# Changing a nanobody against UPF0102 protein DHU65_04185

The target is UPF0102 protein DHU65_04185 from Bacillota, or possibly one domain of it.

Target sequence: MNGKEADVQKKITGRAGEKAVADYIKSRKMNVLEKNYVTPFGEIDIIAEDDDYIVFIEVKTRSGDRYGAPSEAVDKTKRKHIVDSAKYYLKVTNSTESFTRFDVAEVFSDNGSYAVNYIEDAFYL

Starting nanobody, numbered sequentially along the chain: EVQLVESGGGLVQTGDSLRLSCAASGSDEIPLASAWFRQAPGKQRELVARVYKSGSTDYADFAKVRFTISRDTAKQTVYLQMSSLRPEDTAVYYCAVVIDFATYWGQGTQVTVSS

The two are predicted to dock like this:
Amino acid sequence: MNGKEADVQKKITGRAGEKAVADYIKSRKMNVLEKNYVTPFGEIDIIAEDDDYIVFIEVKTRSGDRYGAPSEAVDKTKRKHIVDSAKYYLKVTNSTESFTRFDVAEVFSDNGSYAVNYIEDAFYL
Amino acid sequence: EVQLVESGGGLVQTGDSLRLSCAASGSDEIPLASAWFRQAPGKQRELVARVYKSGSTDYADFAKVRFTISRDTAKQTVYLQMSSLRPEDTAVYYCAVVIDFATYWGQGTQVTVSS
């Protein structure tokens, strides 16, 4: 594949993973508010809500990872970018009193099937 | 850096009372909102009670009669007074505050209510 075709294929694969997570979130009776939310500080993969929270979700595609490998923590620099982007979202939506949390959704791809390992409160501020 | 420390949890009997405390450090600001949440094994973390900077309060249905949230702004502490405890109140109780568009969580304190 040349670089352009590989880039398109990568984007398609990434979107399929995020769709799997969005479907998982809806099955958990959460409401998806935003997908691929871009801010000056970075991008948030999914923003959702339930009765009590606004939830910021990082989607990690784990294609090719070993079965049973431990989840890696979101590194400190990535956490800061996610937190700054979340604050931006909260400011522009005037969600001054909302409680929030940060989750990670790990997506495993196996022969066209997707599995989601959902980790609530994956990191704190 | 804001840090929250919960205390007051423990093992009690049905009908007992407990008072949970959550001490905040690392900020001079009065939170825009402060709350207690709880999480029982295998369940989602759920709101118990919250108090806004204005003093307004809000309670989950199961908590409206038996629990009271309060705060002492001078001590930067938020309290949950729990009365008439039942086995279904068994959970880890978490304190949370909203400061500058960020939610800070405590580590949780275990409450176990035996028959």

Every structure and every shift in binding described here is a computed prediction, not a measurement.

## Step 1: R50→K

How does the binder fare with lysine for arginine in CDR2?

Prediction: It is superior to the starting design by the score, and K50 joins the reference, the best design so far. Both side chains are long and positive, and both lie against target F99. Elsewhere, binder F101 gains contact with target S95. The slimmer lysine may let the interface settle more comfortably.

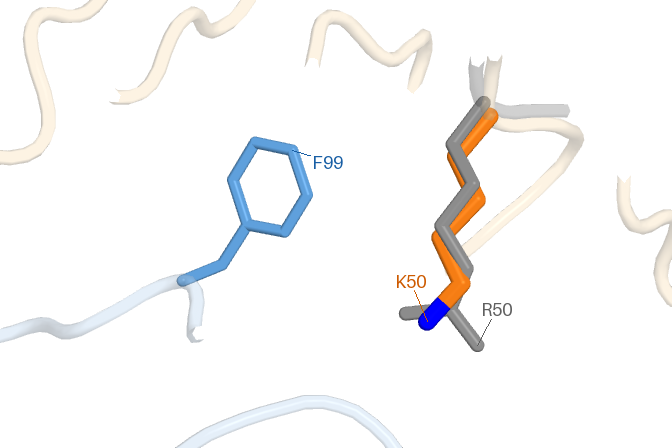
R50→K beside target F99, with the old side chain gray, the new one orange and target residues blue. Throughout, dashed lines are the polar contacts of just the one model drawn; the text counts only contacts that most of the models share.

## Step 2: A102→V

What follows when this CDR3 alanine becomes valine?

Prediction: The variant is far inferior by the score, and A102 stays. The alanine rests against target L125, whereas with valine no reliable binding arrangement emerges. A branched side chain may need more room than this spot offers, though that cannot be checked without a trustworthy structure.

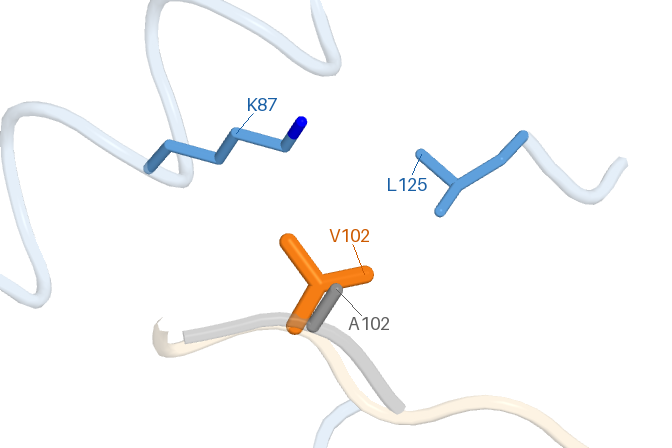
A102→V with target K87 and L125.

## Step 3: F101→H

How does histidine compare with phenylalanine in CDR3?

Prediction: By the score, histidine is inferior and is dropped. Binder F101 spans L90 and K91 on a target helix and S95 and T96 on a target loop. H101 retains only K91 and T96. Its smaller, more polar ring probably makes a poorer partner for the hydrophobic L90.

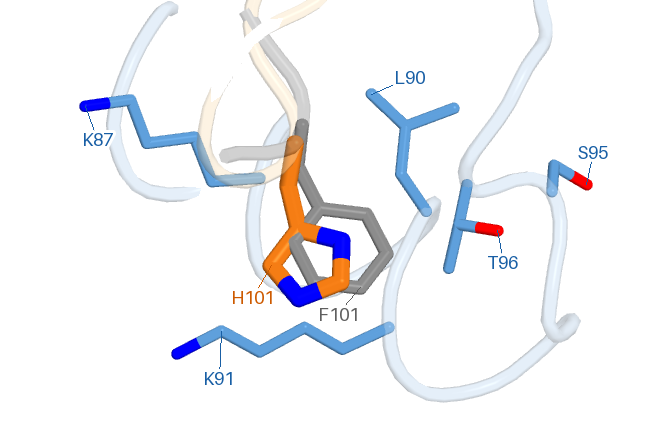
F101→H with target K87, L90, K91, S95 and T96.

## Step 4: F101→Y

What does tyrosine do at the same position?

Prediction: The score is about level, and the reference keeps F101. Tyrosine touches the same target residues, L90, K91, S95 and T96. The shared six-membered ring seems to do the work, with the added hydroxyl bringing no evident benefit.

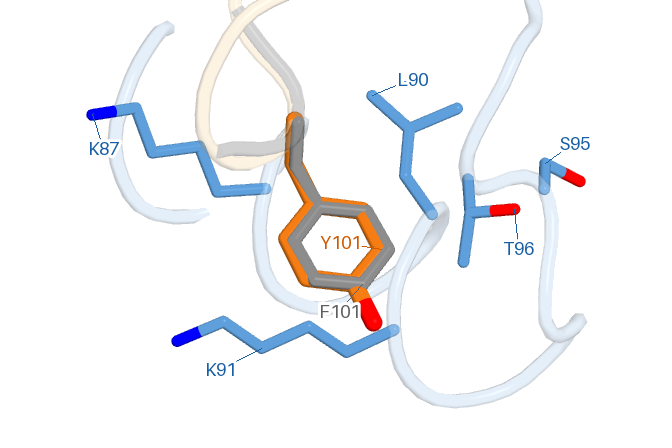
F101→Y with target K87, L90, K91, S95 and T96.

## Step 5: A96→P

What is the effect of proline at the base of CDR3?

Prediction: This design is inferior by the score, so alanine remains. Either residue meets target F99, but with proline, binder L47 loses its packing against target D52. Proline restricts the backbone and lacks an amide hydrogen, which may disturb the strand leading into CDR3.

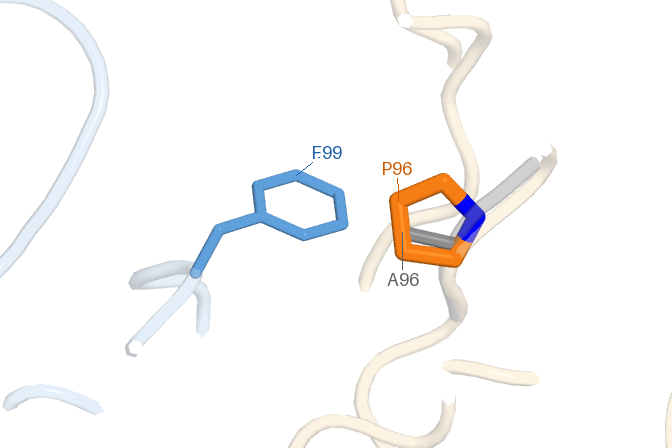
A96→P beside target F99.

## Step 6: V97→A

What happens when this CDR3 valine shrinks to alanine?

Prediction: Alanine proves inferior by the score and is not kept. Both residues only graze target F99, and the losses appear elsewhere: binder V98 leaves target E97, and binder F101 leaves target S95. V97 may therefore support the shape of CDR3 from within.

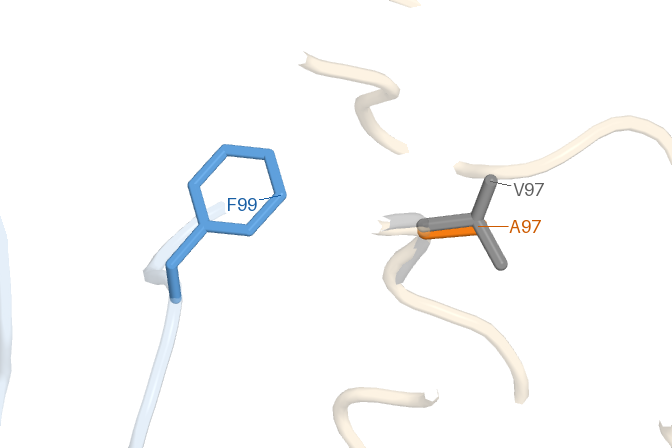
V97→A near target F99.

## Step 7: L32→A

What happens when this CDR1 leucine shrinks to alanine?

Prediction: By the score the variant is superior, and A32 enters the reference. Binder L32 lies against target T96, while A32 meets the neighboring E97. Less bulk may let CDR1 sit more easily along this loop. Binder L47 and K50 lose their packing on target D52 and F99 respectively, so a design can improve while shedding contacts.

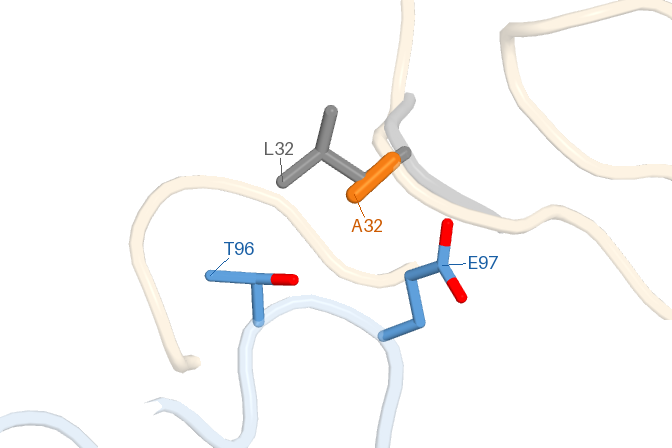
L32→A with target T96 and E97.

## Step 8: A96→L/F101→Y

How do these CDR3 changes fare together?

Prediction: The pair roughly ties with the reference by the score, and neither is adopted. Binder L96 touches target F99 as alanine does, and Y101 adds target K87 to the partners of F101. Binder A33 also reaches target E97.

In the binder framework, however, F37 leaves target F99, W105 leaves target Y53, and Q44 loses its hydrogen bond to target E120. Gains and losses may cancel. Since tyrosine alone is neutral in step 4, leucine appears tolerated, at least in its company.

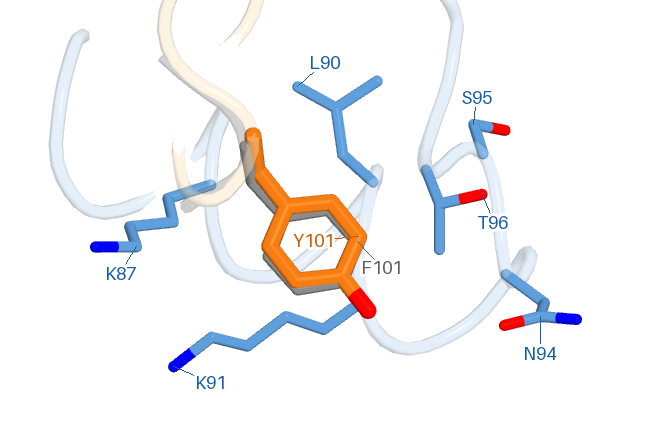
F101→Y, from the paired change, with target K87, L90, K91, N94, S95 and T96.

## Step 9: A96→M

What does methionine do at binder position 96?

Prediction: It is far inferior by the score and is discarded. Alanine sits against target F99, but the methionine variant has no dependable placement on the target. Bulk alone is an incomplete explanation, since the similarly sized leucine is tolerated in step 8. Methionine's longer reach may be the difficulty.

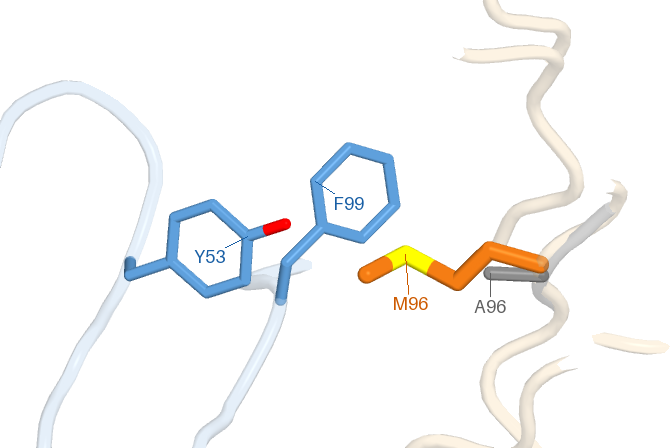
A96→M with target Y53 and F99.

## Step 10: A96→Q

How does glutamine fare there?

Prediction: The score marks it as far inferior, and A96 stays. Again the bound arrangement is too uncertain to compare with alanine's contact on target F99. Glutamine has a reach like methionine's and would bring a polar amide beside an aromatic ring, so length, polarity or both could be responsible.

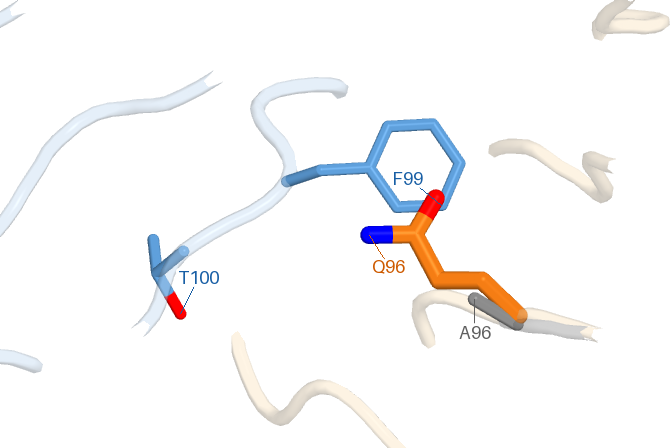
A96→Q, with the variant laid onto the earlier design's pose, near target F99 and T100.

## Step 11: A33→P

What follows from proline in place of this CDR1 alanine?

Prediction: The result is inferior by the score, leaving the reference unchanged. Binder P33 keeps alanine's contact with target F99 and adds target E97, while binder K53 gains a backbone hydrogen bond to that glutamate. These additions do not explain the decline; backbone strain from proline is one possibility.

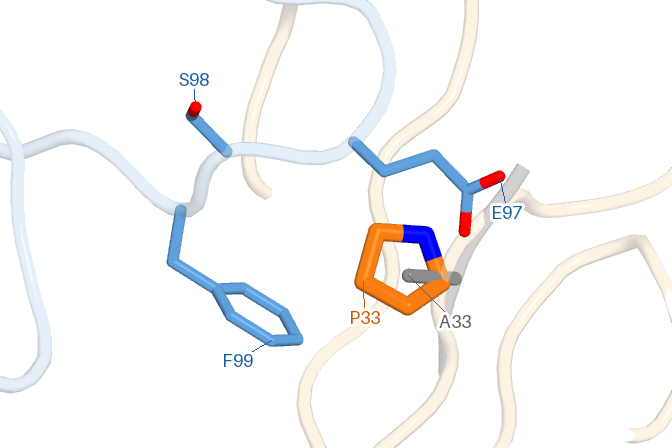
A33→P with target E97, S98 and F99.

## Step 12: V97→F/F101→Q

What comes of adding a ring at one CDR3 position and removing one at another?

Prediction: Together the changes are far inferior by the score, and both are dropped. Binder F97, like valine, scarcely reaches target F99. Binder Q101 keeps target T96 and picks up K87 but gives up L90, K91 and S95. Elsewhere, binder L47 and K50 regain their packing on target D52 and F99.

Losing the ring at 101 plausibly hurts, in keeping with the histidine result. F97 could also distort CDR3, so the blame cannot be divided.

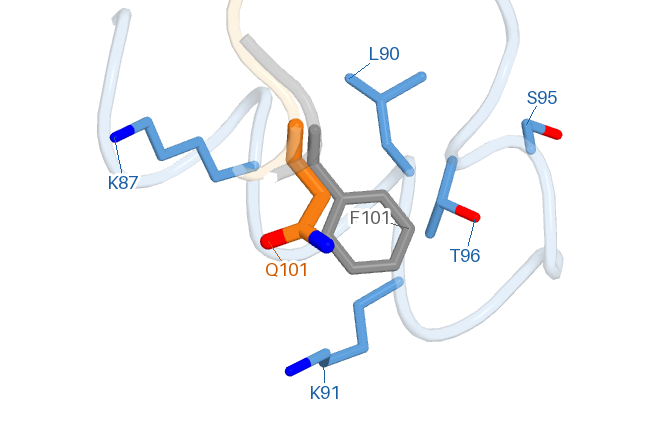
F101→Q, from the paired change, with target K87, L90, K91, S95 and T96.

## Step 13: T103→N

How does asparagine compare with this CDR3 threonine?

Prediction: Asparagine is inferior by the score, so T103 remains. The threonine hydrogen-bonds to both the backbone and the side chain of T100, on a target strand. N103 keeps only the bond to the backbone.

Binder N103 and K50 gain contact with target F99, but binder F101 loses target S95 and binder W105 loses target Y124. Threonine's short, hydroxyl-bearing side chain seems better placed to pair with this strand.

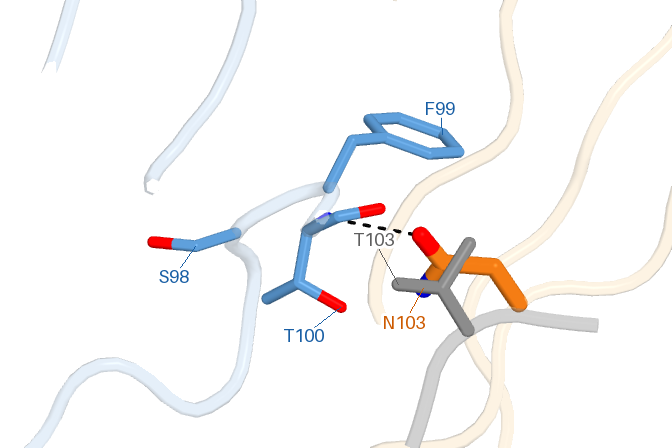
T103→N with target S98, F99 and T100.

## Step 14: A32→V/Y52→D

What is the joint effect of valine in CDR1 and aspartate in CDR2?

Prediction: The score hardly moves, and the reference stands. Binder V32 touches target E97 just as alanine does. At binder position 52, a ring resting on E97 gives way to a negative charge close to it, which should be repulsive. Renewed packing of binder L47 on target D52 and binder K50 on target F99 may compensate, but the two changes cannot be judged separately.

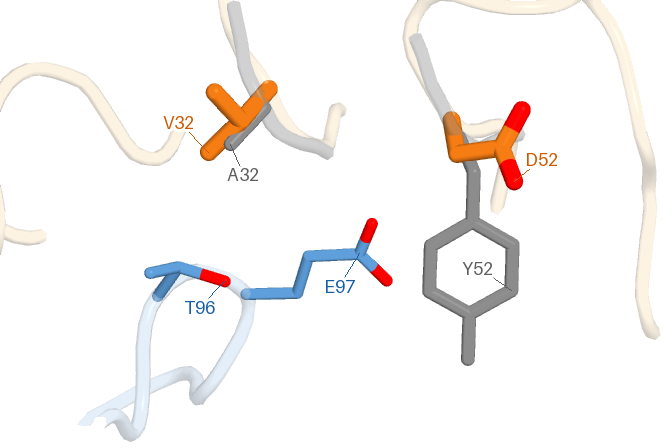
A32→V/Y52→D with target T96 and E97.

## Step 15: Y52→K

What does a positive charge do at this CDR2 position?

Prediction: Lysine is about equal to tyrosine by the score and is not carried forward. Binder K52 preserves the packing against target E97 and adds a salt bridge to it, while binder L47 regains its packing on target D52. The bridge may only repay the cost of shedding water and fixing a flexible side chain. With step 14, this suggests that charge here is not decisive.

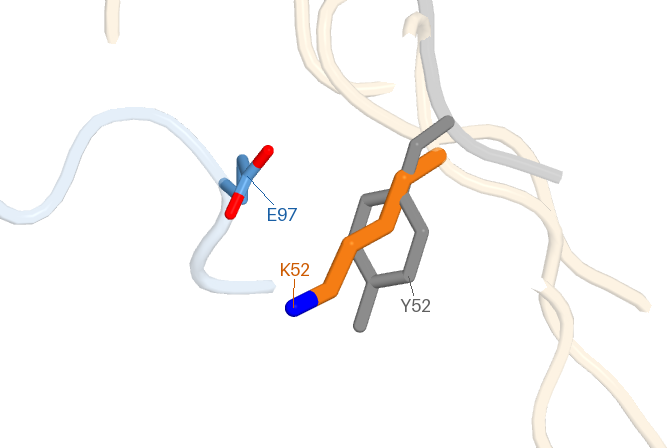
Y52→K beside target E97.

## Step 16: V98→L

What happens when this CDR3 valine grows to leucine?

Prediction: By the score, leucine is inferior, and V98 is retained. Valine contacts target E97 and F99, and leucine adds target S98. Binder T103 also gains target F99, but binder A32 loses target E97. The longer side chain may nudge the target loop out of a comfortable fit with CDR1.

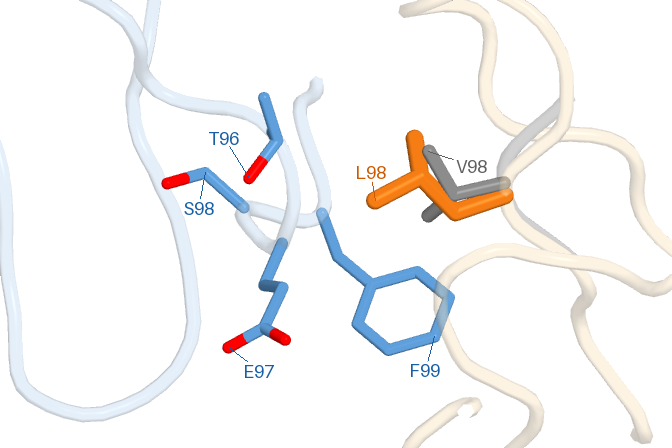
V98→L with target T96, E97, S98 and F99.

## Step 17: I30→E/Y52→N

How do glutamate in CDR1 and asparagine in CDR2 fare together?

Prediction: The pair is superior by the score, and both changes join the reference. Binder position 30 has no lasting target contact before or after. Binder N52 packs against target E97, as tyrosine does, and adds a hydrogen bond, a natural pairing of amide and carboxylate.

Contact with target E97 also passes from binder A32 to A33, and binder L47 and K50 regain their packing on target D52 and F99. The new bond is a plausible contributor, but E30 could act indirectly, so neither change earns sole credit.

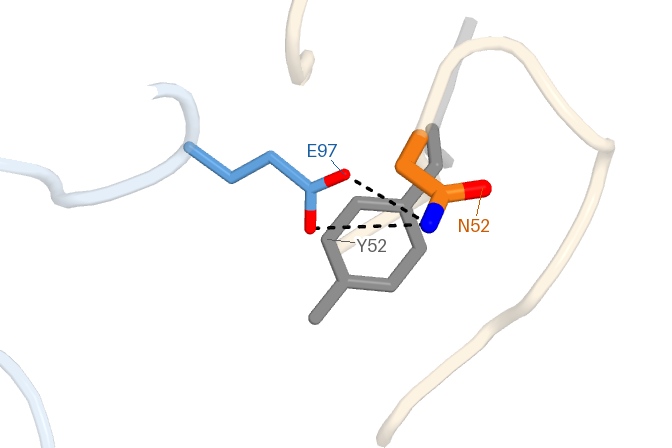
Y52→N, from the paired change, beside target E97.

## The resulting design

The best design overall carries I30→E/L32→A/R50→K/Y52→N. By the score it is far superior to the start, and its interface is predicted with confidence.

Final sequence: EVQLVESGGGLVQTGDSLRLSCAASGSDEEPAASAWFRQAPGKQRELVAKVNKSGSTDYADFAKVRFTISRDTAKQTVYLQMSSLRPEDTAVYYCAVVIDFATYWGQGTQVTVSS

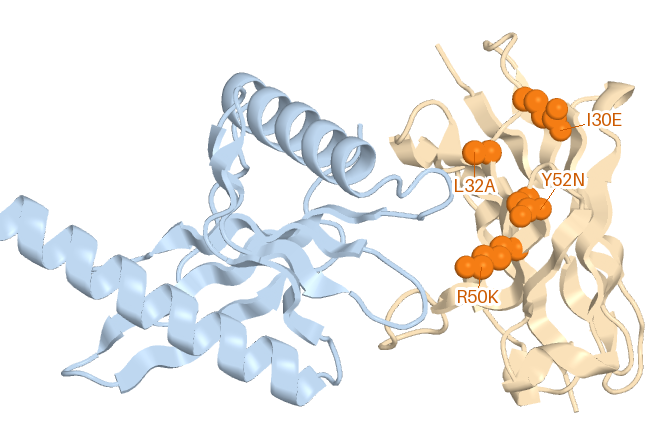
The whole final complex, with the target pale blue, the binder pale orange and the side chains that differ from the start as orange spheres.

## What this target wants from a binder

The predictions favor a close, largely nonpolar fit around target F99, supplied by binder A33, A35, F37, A96, V98 and the hydrocarbon stem of K50. Beside it, at target E97, they favor a small residue at binder position 32 and asparagine at 52, the latter tested only together with E30.

In CDR3, they favor phenylalanine or tyrosine at 101 to cover target L90, K91, S95 and T96, threonine at 103 to hydrogen-bond with target T100, and alanine at 102 and valine at 97. Untested binder positions complete the modelled interface: Y104 meets target L125, F37 and W105 meet target Y53, R45 hydrogen-bonds to target Y53 and Y124, and L47 and Q44 meet target D52 and E120 respectively.

The predictions disfavor proline at binder positions 33 and 96, methionine or glutamine at 96, alanine at 97, leucine at 98, histidine at 101, valine at 102 and asparagine at 103, as well as F97 combined with Q101. An added contact or salt bridge is not in itself enough to improve predicted binding; compact side chains that preserve the fit around target F99 are the safer choice.